Client: My starting design is a minibinder against a bacterial cupin type-2 domain-containing protein. How does it sit?

The target sequence is: MAIVKNVHRDGKPFPMGNTDSRVVIHTQDGARHVTFNYVRFAPYAEFPQHVHDHSEDVFFVLEGSGWLKQGDKLTPIGPGDVVFVPAGEQHGTVAGPEGMVVISCQGPPDPKLYTGERDPTRRKH

The starting binder is: QELTVEAMEELLKDIRAVQRAFGRKHGLSPNLTLDEVEELIRRDPSFRRQMDAAYEAAKRRRR

Here is the predicted structure of the unmutated complex.
């Protein structure tokens, strides 16, 4: 059954670095093969380098600019860029001086993303 | 003009240091939330300037 959601109304936050990261289409909505996230970065915020053992990641830079980090490789990314990351490949992103907005999808779903297990920068007090 | 990975790592370390210092200055925790970062940018212009200065310094580093 098709559903319609709005990233500003229906997004559910999950912890990941110094970002405002929200899942908008989740397995709880009946999605079996993909999830959809909306991620806002303050200037210089980092979505830390991580690996999805079994999930491909496709993400689109909607606004702003920054860098894709892949181990020792750093690639500039900006509005309109689409990034495909194969399963098992380490990657992360860093926002530039104006921040960044990213739409990302994983397929199949990666539940560790939403539990905060992939966030090394969570507050610890 | 292109950043190396090494320069980016130094930049991120410097950014974290600036954010911790300004968190202390404003009575916030050392790990600023996104909303806190945005509010500090509005409230204290030197916060943004110090982060941008770290970025400019990182662009000038060579391997």
């Amino acid at each position: 059954m098709a559903i319609v959601k709005n990233v500003h109304r229906d997004g559910k936050p999950f912890p990941m670095g110094n970002t405002d990261s929200r899942v908008v289409i989740h397995t709880q909505d009946g999605a079996r093969h993909v999830t959809f996230n909306y991620v806002r970065f303050a200037p210089y915020a980092e979505f830390p380098q991580h690996v999805h053992d079994h999930s491909e990641d496709v993400f689109f830079v909607l606004e702003g600019s920054g860098w894709l980090k892949q181990g020792d490789k750093l690639t500039p990314i900006g509005p309109g860029d689409v990034v495909f990351v194969p399963a098992g490949e380490q990657h992360g992103t860093v926002a530039g001086p104006e921040g960044m907005v990213v739409i990302s999808c994983q397929g199949p779903p990666d539940p560790k993303l939403y539990t905060g297990e992939r966030d090394p920068t969570r507050r610890k007090h | 003009q292109e950043l190396t990975v090494e320069a980016m790592e130094e930049l991120l370390k410097d950014i974290r240091a600036v954010q911790r210092a300004f968190g202390r200055k404003h009575g916030l925790s050392p790990n600023l939330t996104l909303d806190e970062v945005e509010e500090l940018i509005r409230r204290d212009p030197s916060f943004r300037r110090q982060m941008d200065a770290a970025y400019e310094a990182a662009k000038r580093r060579r391997r």

Consultant: It has three helices. The first, with the loop before it, lies across target Trp67, Leu74 and Val94, and its Glu9 pairs with target Lys69. The second covers target Asn18 to Asp20 and Arg40 to Pro43. The third meets target Tyr44, Pro97 and Glu98. Every structure here, and every gain, loss or tie, is a computed estimate rather than a measurement.

Client: Consider p.Glu9Gln/p.Ile41Pro/p.Asp52Ala. Glu9 has that salt bridge, Ile41 rests on target Pro43, and Asp52 hydrogen-bonds to target Tyr44. Does this raise, lower or preserve binding?

Consultant: It lowers predicted binding. None of the new residues holds a steady contact. Glutamine lacks the charge for a salt bridge, and proline may disturb the second helix, but the effects can't be separated.

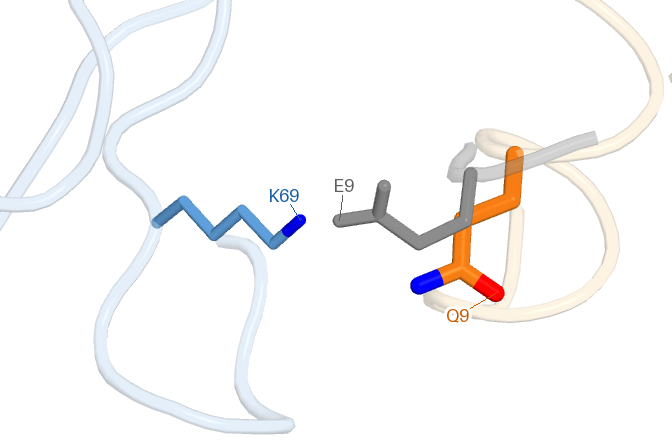
The p.Glu9Gln substitution near target Lys69, with the old side chain gray, the new one orange and target residues blue. Only one of the repeated predictions is pictured each time, with dashes for its possible hydrogen bonds; some don't hold up in repeat predictions, and the text doesn't count them.

Client: Binder Asn31 grazes target Arg123, Glu38 pairs with target Arg40, and Met51 lies on target Tyr44. Would ordering p.Asn31Lys/p.Glu38Lys/p.Met51Ile give me a better binder?

Consultant: No, it is predicted to be worse. Ile51 still meets Tyr44 and Lys31 brushes target Thr121, but Lys38 puts a positive charge beside Arg40. That repulsion is a plausible cause.

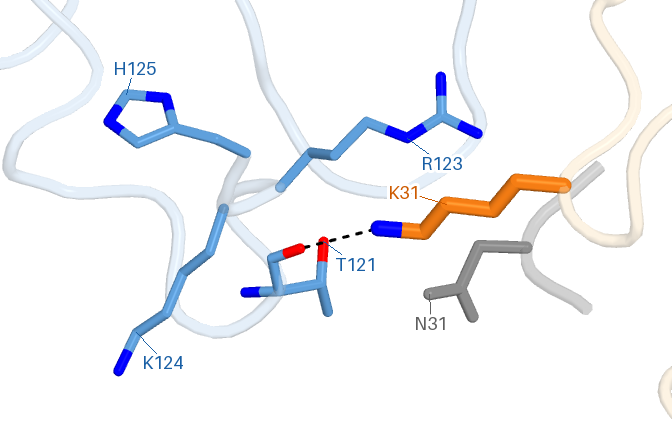
The p.Asn31Lys substitution with target Thr121, Arg123, Lys124 and His125.

Client: Binder Leu34 packs against target Thr19, Asp20 and Arg40 to Ala42, with a backbone hydrogen bond to target Asn18. Is binding diminished in p.Glu9Asn/p.Leu34Arg/p.Asp52Ile, which also replaces the partners of Lys69 and Tyr44?

Consultant: Yes, greatly, by prediction. No reliable docked arrangement emerges, so there are no new contacts to read. Arginine might be unwelcome near target Arg40, but that is conjecture.

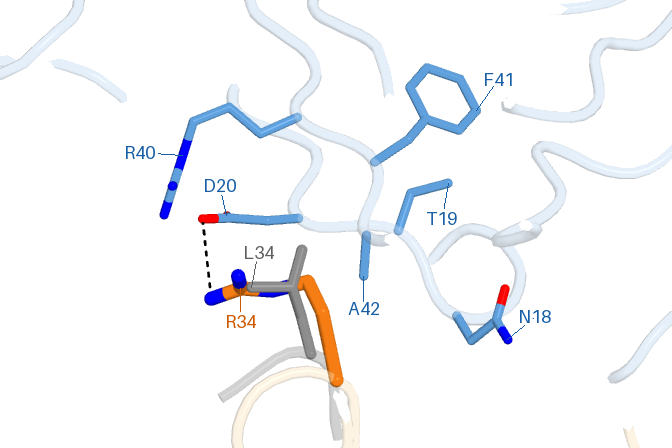
The p.Leu34Arg substitution with target Asn18 to Asp20 and Arg40 to Ala42.

Client: Give me a call on p.Leu3Val/p.Gln19Phe/p.Leu34Val: keep, cut or indifferent? Besides Leu34, it replaces Leu3, which leans on target Trp67, and Gln19, which has no regular partner.

Consultant: Indifferent; predicted binding is about flat. Val3 and Phe19 only skim the target, while Val34 retains target Thr19, Asp20 and Ala42. Binder Asp35 gains a salt bridge to target Arg40, perhaps offsetting losses that include the Asp52 hydrogen bond. The parent sequence, our best so far, stands.

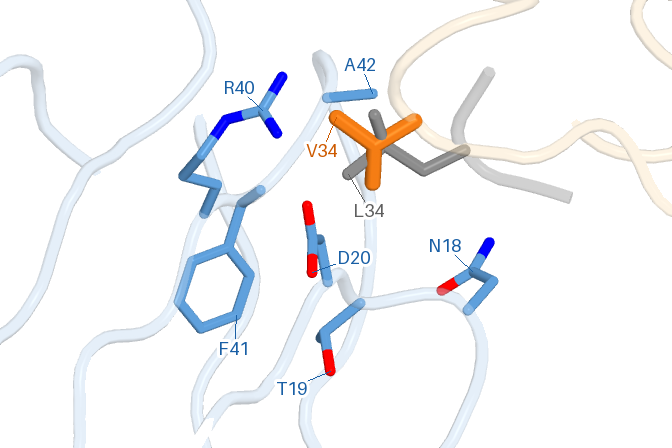
The p.Leu34Val substitution with target Asn18 to Asp20 and Arg40 to Ala42.

Client: Consider p.Arg48Lys. Arg48, in the third helix, hydrogen-bonds to the backbone of target Pro97 and pairs with target Glu98. What happens to binding?

Consultant: Predicted binding rises, and this becomes the parent sequence. Lys48 keeps the backbone bond and packs against target Pro43, though the salt bridge is absent in this model. The slimmer side chain may fit these loops better.

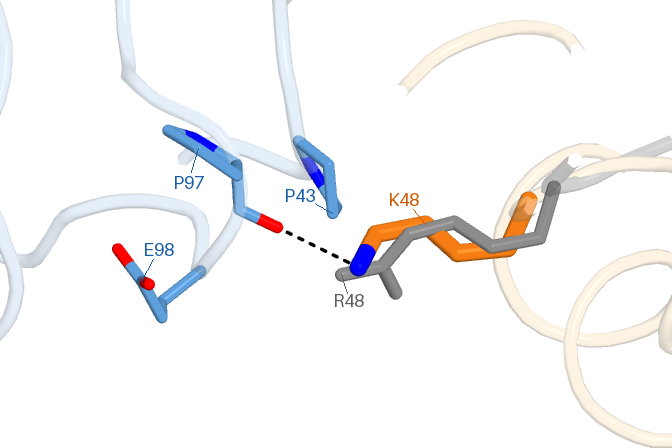
The p.Arg48Lys substitution with target Pro43, Pro97 and Glu98.

Client: Binder Ile15 rests on target Tyr44, Thr33 grazes target Asn18, and Val37 sits on target Ala42. Would p.Ile15Leu/p.Thr33Tyr/p.Val37Leu be a better binder to order?

Consultant: No, a much worse one in the predictions. Leu15 keeps Tyr44, Tyr33 makes only glancing contact, and Leu37 now reaches Asn18 too. Binder Leu32 and Leu34 lose their backbone bonds to Asn18, so the added bulk may displace that loop.

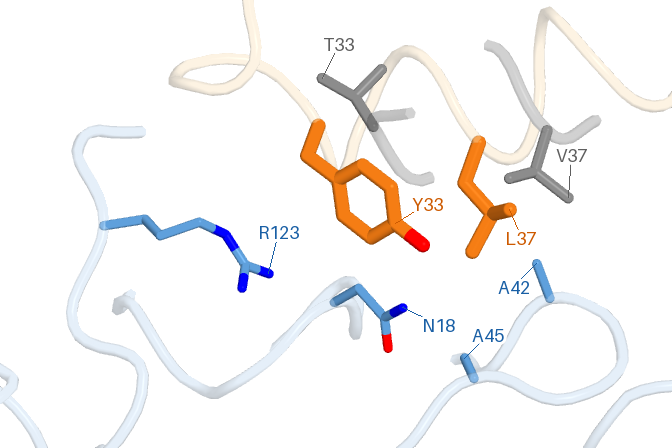
The p.Val37Leu and p.Thr33Tyr substitutions with target Asn18, Ala42 and Arg123.

Client: Is binding diminished in p.Thr4Ile/p.Leu34Asp/p.Asp52Met? Thr4 brushes target Leu74, Leu34 lies between target Asp20 and Arg40, and Asp52 bonds to target Tyr44.

Consultant: Yes, predicted binding drops sharply. Ile4 remains peripheral, and Met52 trades the hydrogen bond for packing on target Pro97. Asp34 bonds to the backbone of Asp20, but binder Glu38 loses its salt bridge to Arg40. An acid beside Asp20 may be costly.

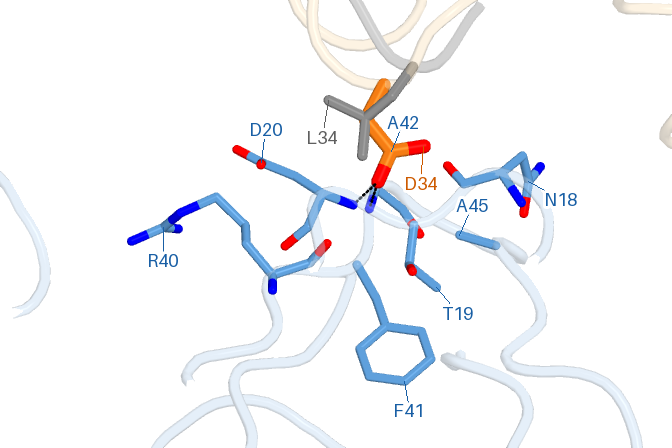
The p.Leu34Asp substitution with target Asn18 to Asp20 and Arg40 to Ala42.

Client: What is your call on p.Ile15Tyr/p.Leu34Tyr/p.Val37Leu? Ile15 touches target Tyr44, Leu34 the patch around target Asp20, and Val37 target Ala42.

Consultant: Cut; predicted binding is far worse. Tyr15 hydrogen-bonds to target Asn18, and Tyr34 and Leu37 both press against it, while binder Glu38 again loses target Arg40. I suspect crowding: new contacts need not mean a better fit.

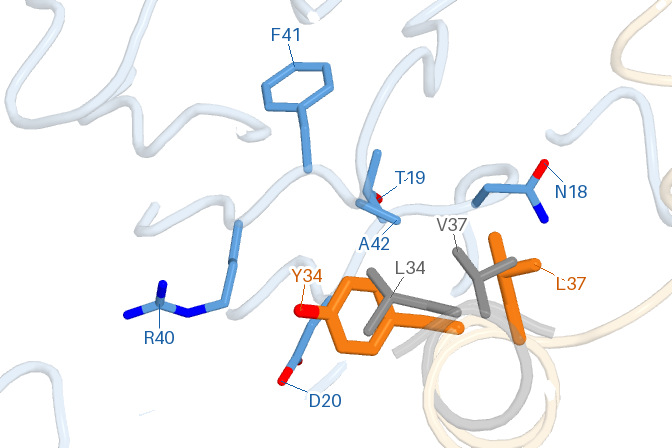
The p.Leu34Tyr and p.Val37Leu substitutions with target Asn18 to Asp20 and Arg40 to Ala42.

Client: Consider p.Glu2Asn/p.Val5Met/p.Tyr55Leu. Glu2 skims target Pro76, Val5 covers target Asp72 to Leu74, and Tyr55 meets target Tyr44, Trp67 and Pro97. Is binding raised, lowered or preserved?

Consultant: Raised, in the model, so all three enter the parent sequence. Asn2 settles on Pro76, Met5 touches Asp72 and Leu74 and reaches target Lys69, and Leu55 keeps the tyrosine's partners. Closer packing may explain it, though no substitution can take the credit alone.

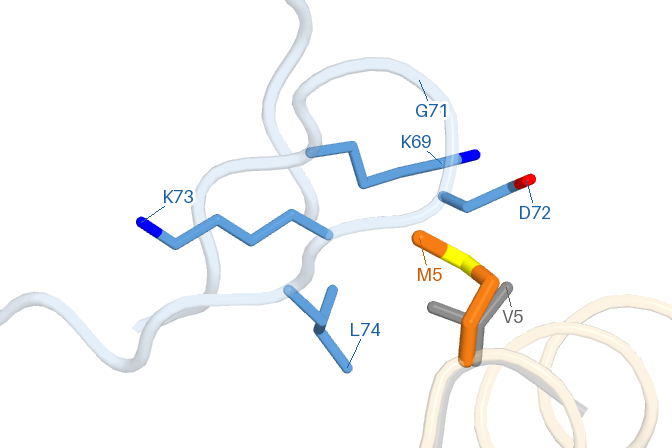
The p.Val5Met substitution with target Lys69 and Gly71 to Leu74.

Client: Binder Met8 lies on target Trp67, Leu74 and Val94; Leu34 and Asp52 keep their starting partners. Would ordering p.Met8Phe/p.Leu34Trp/p.Asp52Thr improve on the parent sequence?

Consultant: No, it is expected to bind worse. Phe8 adds target Lys69, but binder Leu3, Met5 and Leu12 each lose a partner, as though the ring pushes them aside. Trp34 no longer packs on target Arg40 to Ala42, and Thr52 lets go of target Tyr44.

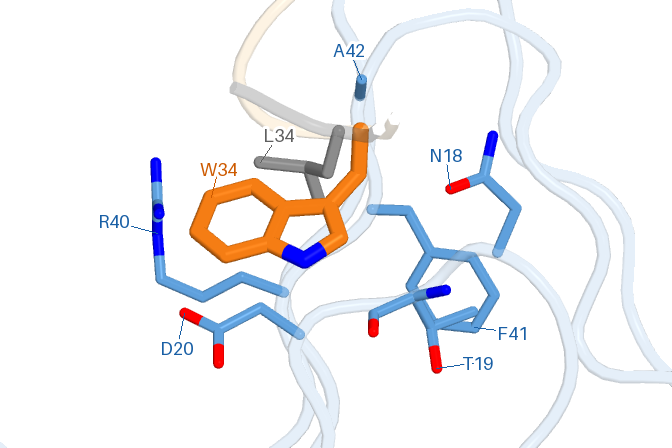
The p.Leu34Trp substitution with target Asn18 to Asp20 and Arg40 to Ala42.

Client: Is binding diminished in p.Leu34Met/p.Glu38Lys/p.Asp52Gln? Leu34 and Glu38 both contact target Arg40, and Asp52 holds target Tyr44.

Consultant: Yes, the predicted loss is large. Met34 keeps much of the packing but not the bond to target Asn18, Lys38 faces Arg40 with the same charge, and Gln52 merely brushes target Pro97. Binder Lys48 and Leu55 also lose contacts. Repulsion and a loosened third helix may both contribute.

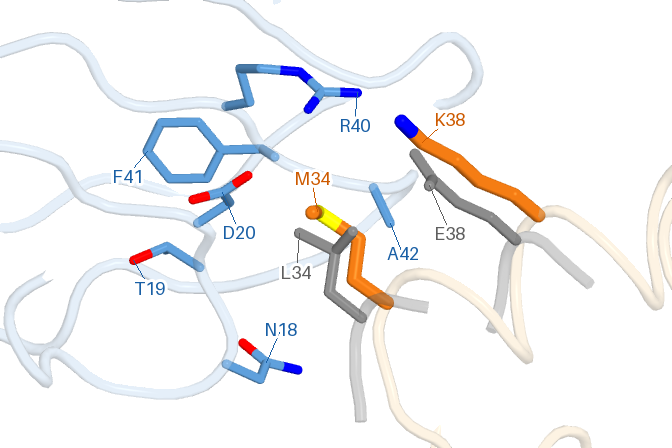
The p.Leu34Met and p.Glu38Lys substitutions with target Asn18 to Asp20 and Arg40 to Ala42.

Client: Keep, cut or indifferent on p.Gln1Met/p.Leu12Ala/p.Asp35Leu? Gln1 grazes target Trp67, Leu12 packs against target Val94, and Asp35 lightly touches target Arg40.

Consultant: Cut; predicted binding worsens. Met1 stays marginal, and neither Ala12 nor Leu35 holds the target. Alanine is probably too short to cover Val94, and losing an acid near Arg40 may also matter.

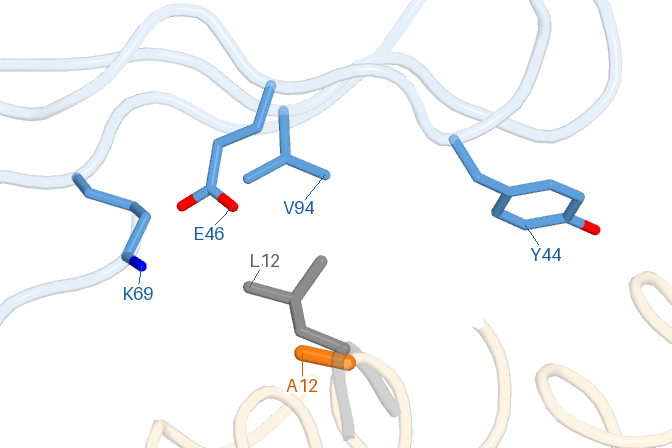
The p.Leu12Ala substitution with target Tyr44, Glu46, Lys69 and Val94.

Client: Consider p.Leu34Ala alone, replacing the leucine that spans target Asn18 to Asp20 and Arg40 to Ala42. What does it do to binding?

Consultant: It roughly preserves predicted binding, and the parent sequence stays. Ala34 hardly touches the patch, and binder Leu32 loses its bond to Asn18. Binder Asp35, however, forms a salt bridge with Arg40, despite nearing the similarly charged Asp20. That may compensate, making the leucine dispensable.

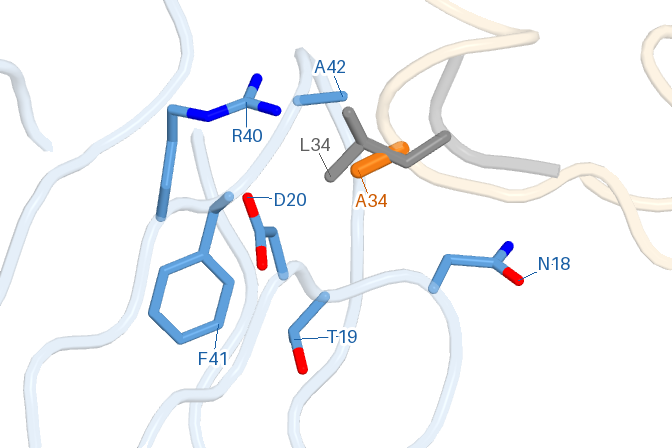
The p.Leu34Ala substitution with target Asn18 to Asp20 and Arg40 to Ala42.

Client: Would ordering p.Met5His/p.Met8Tyr/p.Glu38Gln give me a better binder? The methionines share target Leu74 and its surroundings, and Glu38 pairs with target Arg40.

Consultant: No, the prediction is far worse, with no trustworthy placement on the target. Polar rings may suit that hydrophobic surface poorly, and glutamine removes a charge, but there are no contacts to confirm either idea.

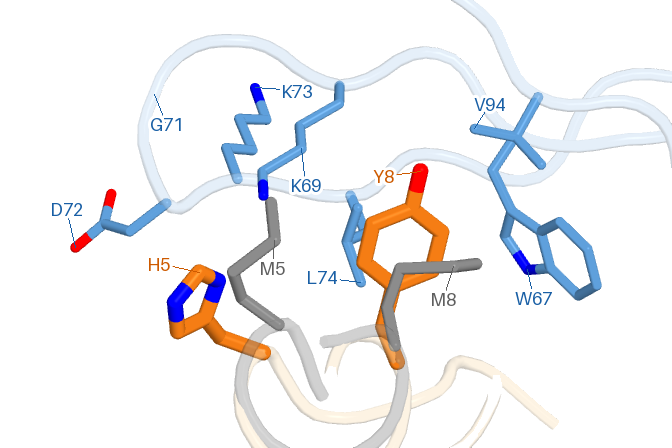
The p.Met5His and p.Met8Tyr substitutions with target Trp67, Lys69, Leu74 and Val94.

Client: Is binding diminished in p.Asn2Thr/p.Gly23Ala/p.Leu34Ala? Asn2 rests on target Pro76, Gly23 has no lasting contact, and Leu34 fills its usual patch.

Consultant: No, it is predicted to be enhanced, and this becomes the parent sequence. Thr2 and Ala23 have no steady partners, while Ala34 and Asp35 behave as before, so contacts don't explain the gain. Since p.Leu34Ala alone is neutral, the other substitutions probably contribute. Alanine may stabilize the first helix better than glycine.

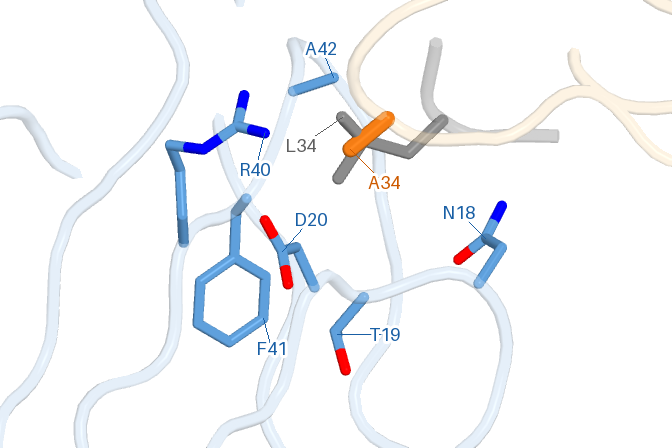
The p.Leu34Ala substitution beside target Asn18 to Asp20 and Arg40 to Ala42.

Client: Give me a call on p.Thr2Arg/p.His26Tyr/p.Glu36Gln. None of the old residues holds the target steadily.

Consultant: Indifferent; computed binding is essentially flat, so the parent sequence stands. Arg2 packs on target Pro76, while Tyr26 and Gln36 remain unengaged. That edge contact seems to add little.

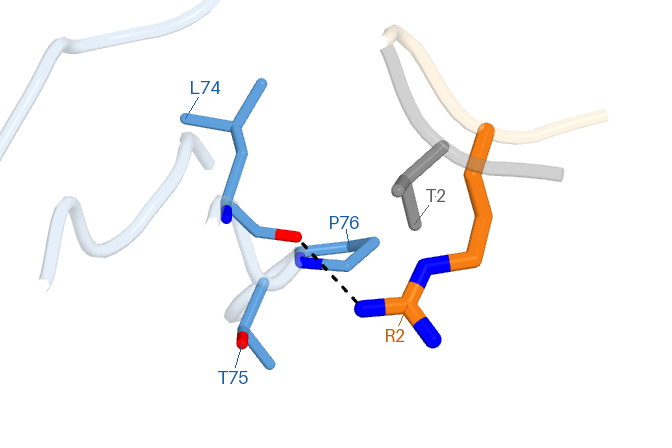
The p.Thr2Arg substitution with target Leu74, Thr75 and Pro76.

Client: Which design comes out best?

Consultant: The one carrying p.Glu2Thr/p.Val5Met/p.Gly23Ala/p.Leu34Ala/p.Arg48Lys/p.Tyr55Leu. It is predicted to bind far better than the start, with a confidently modelled interface.

Its sequence is: QTLTMEAMEELLKDIRAVQRAFARKHGLSPNLTADEVEELIRRDPSFKRQMDAALEAAKRRRR

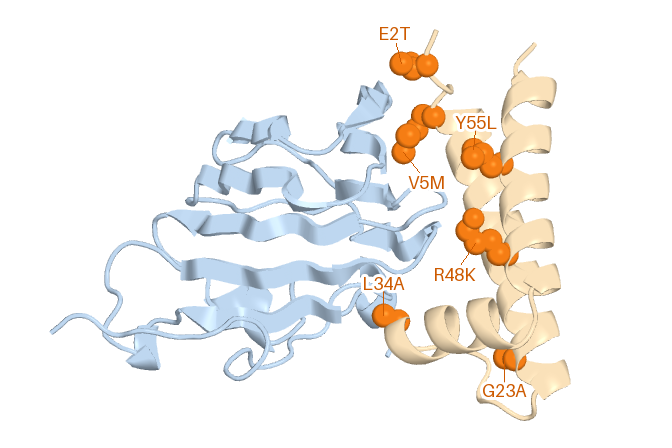
The final complex, with the target pale blue, the binder pale orange and side chains that differ from the start as orange spheres.

Client: So what does this target want from a binder?

Consultant: The predictions favor nonring hydrophobic side chains, binder Leu3, Met5, Met8 and Leu12, over target Trp67, Leu74 and Val94. Binder Ile15, Met51 and Leu55 surround target Tyr44, with Asp52 hydrogen-bonding to it, while Val37 and Ile41 cover target Ala42 and Pro43.

They also favor complementary charges: binder Glu9 for target Lys69, and Asp35 and Glu38 for target Arg40. Lysine beats arginine at binder position 48, where it bonds to the backbone of target Pro97 and, in the final model, pairs with target Glu98. Position 34 can be small.

They disfavor positive charge facing Arg40, extra bulk near target Asn18, rings or charges at binder position 34, rings at 8, and replacing Asp52. Those warnings all come from combined substitutions, so they are patterns rather than isolated effects.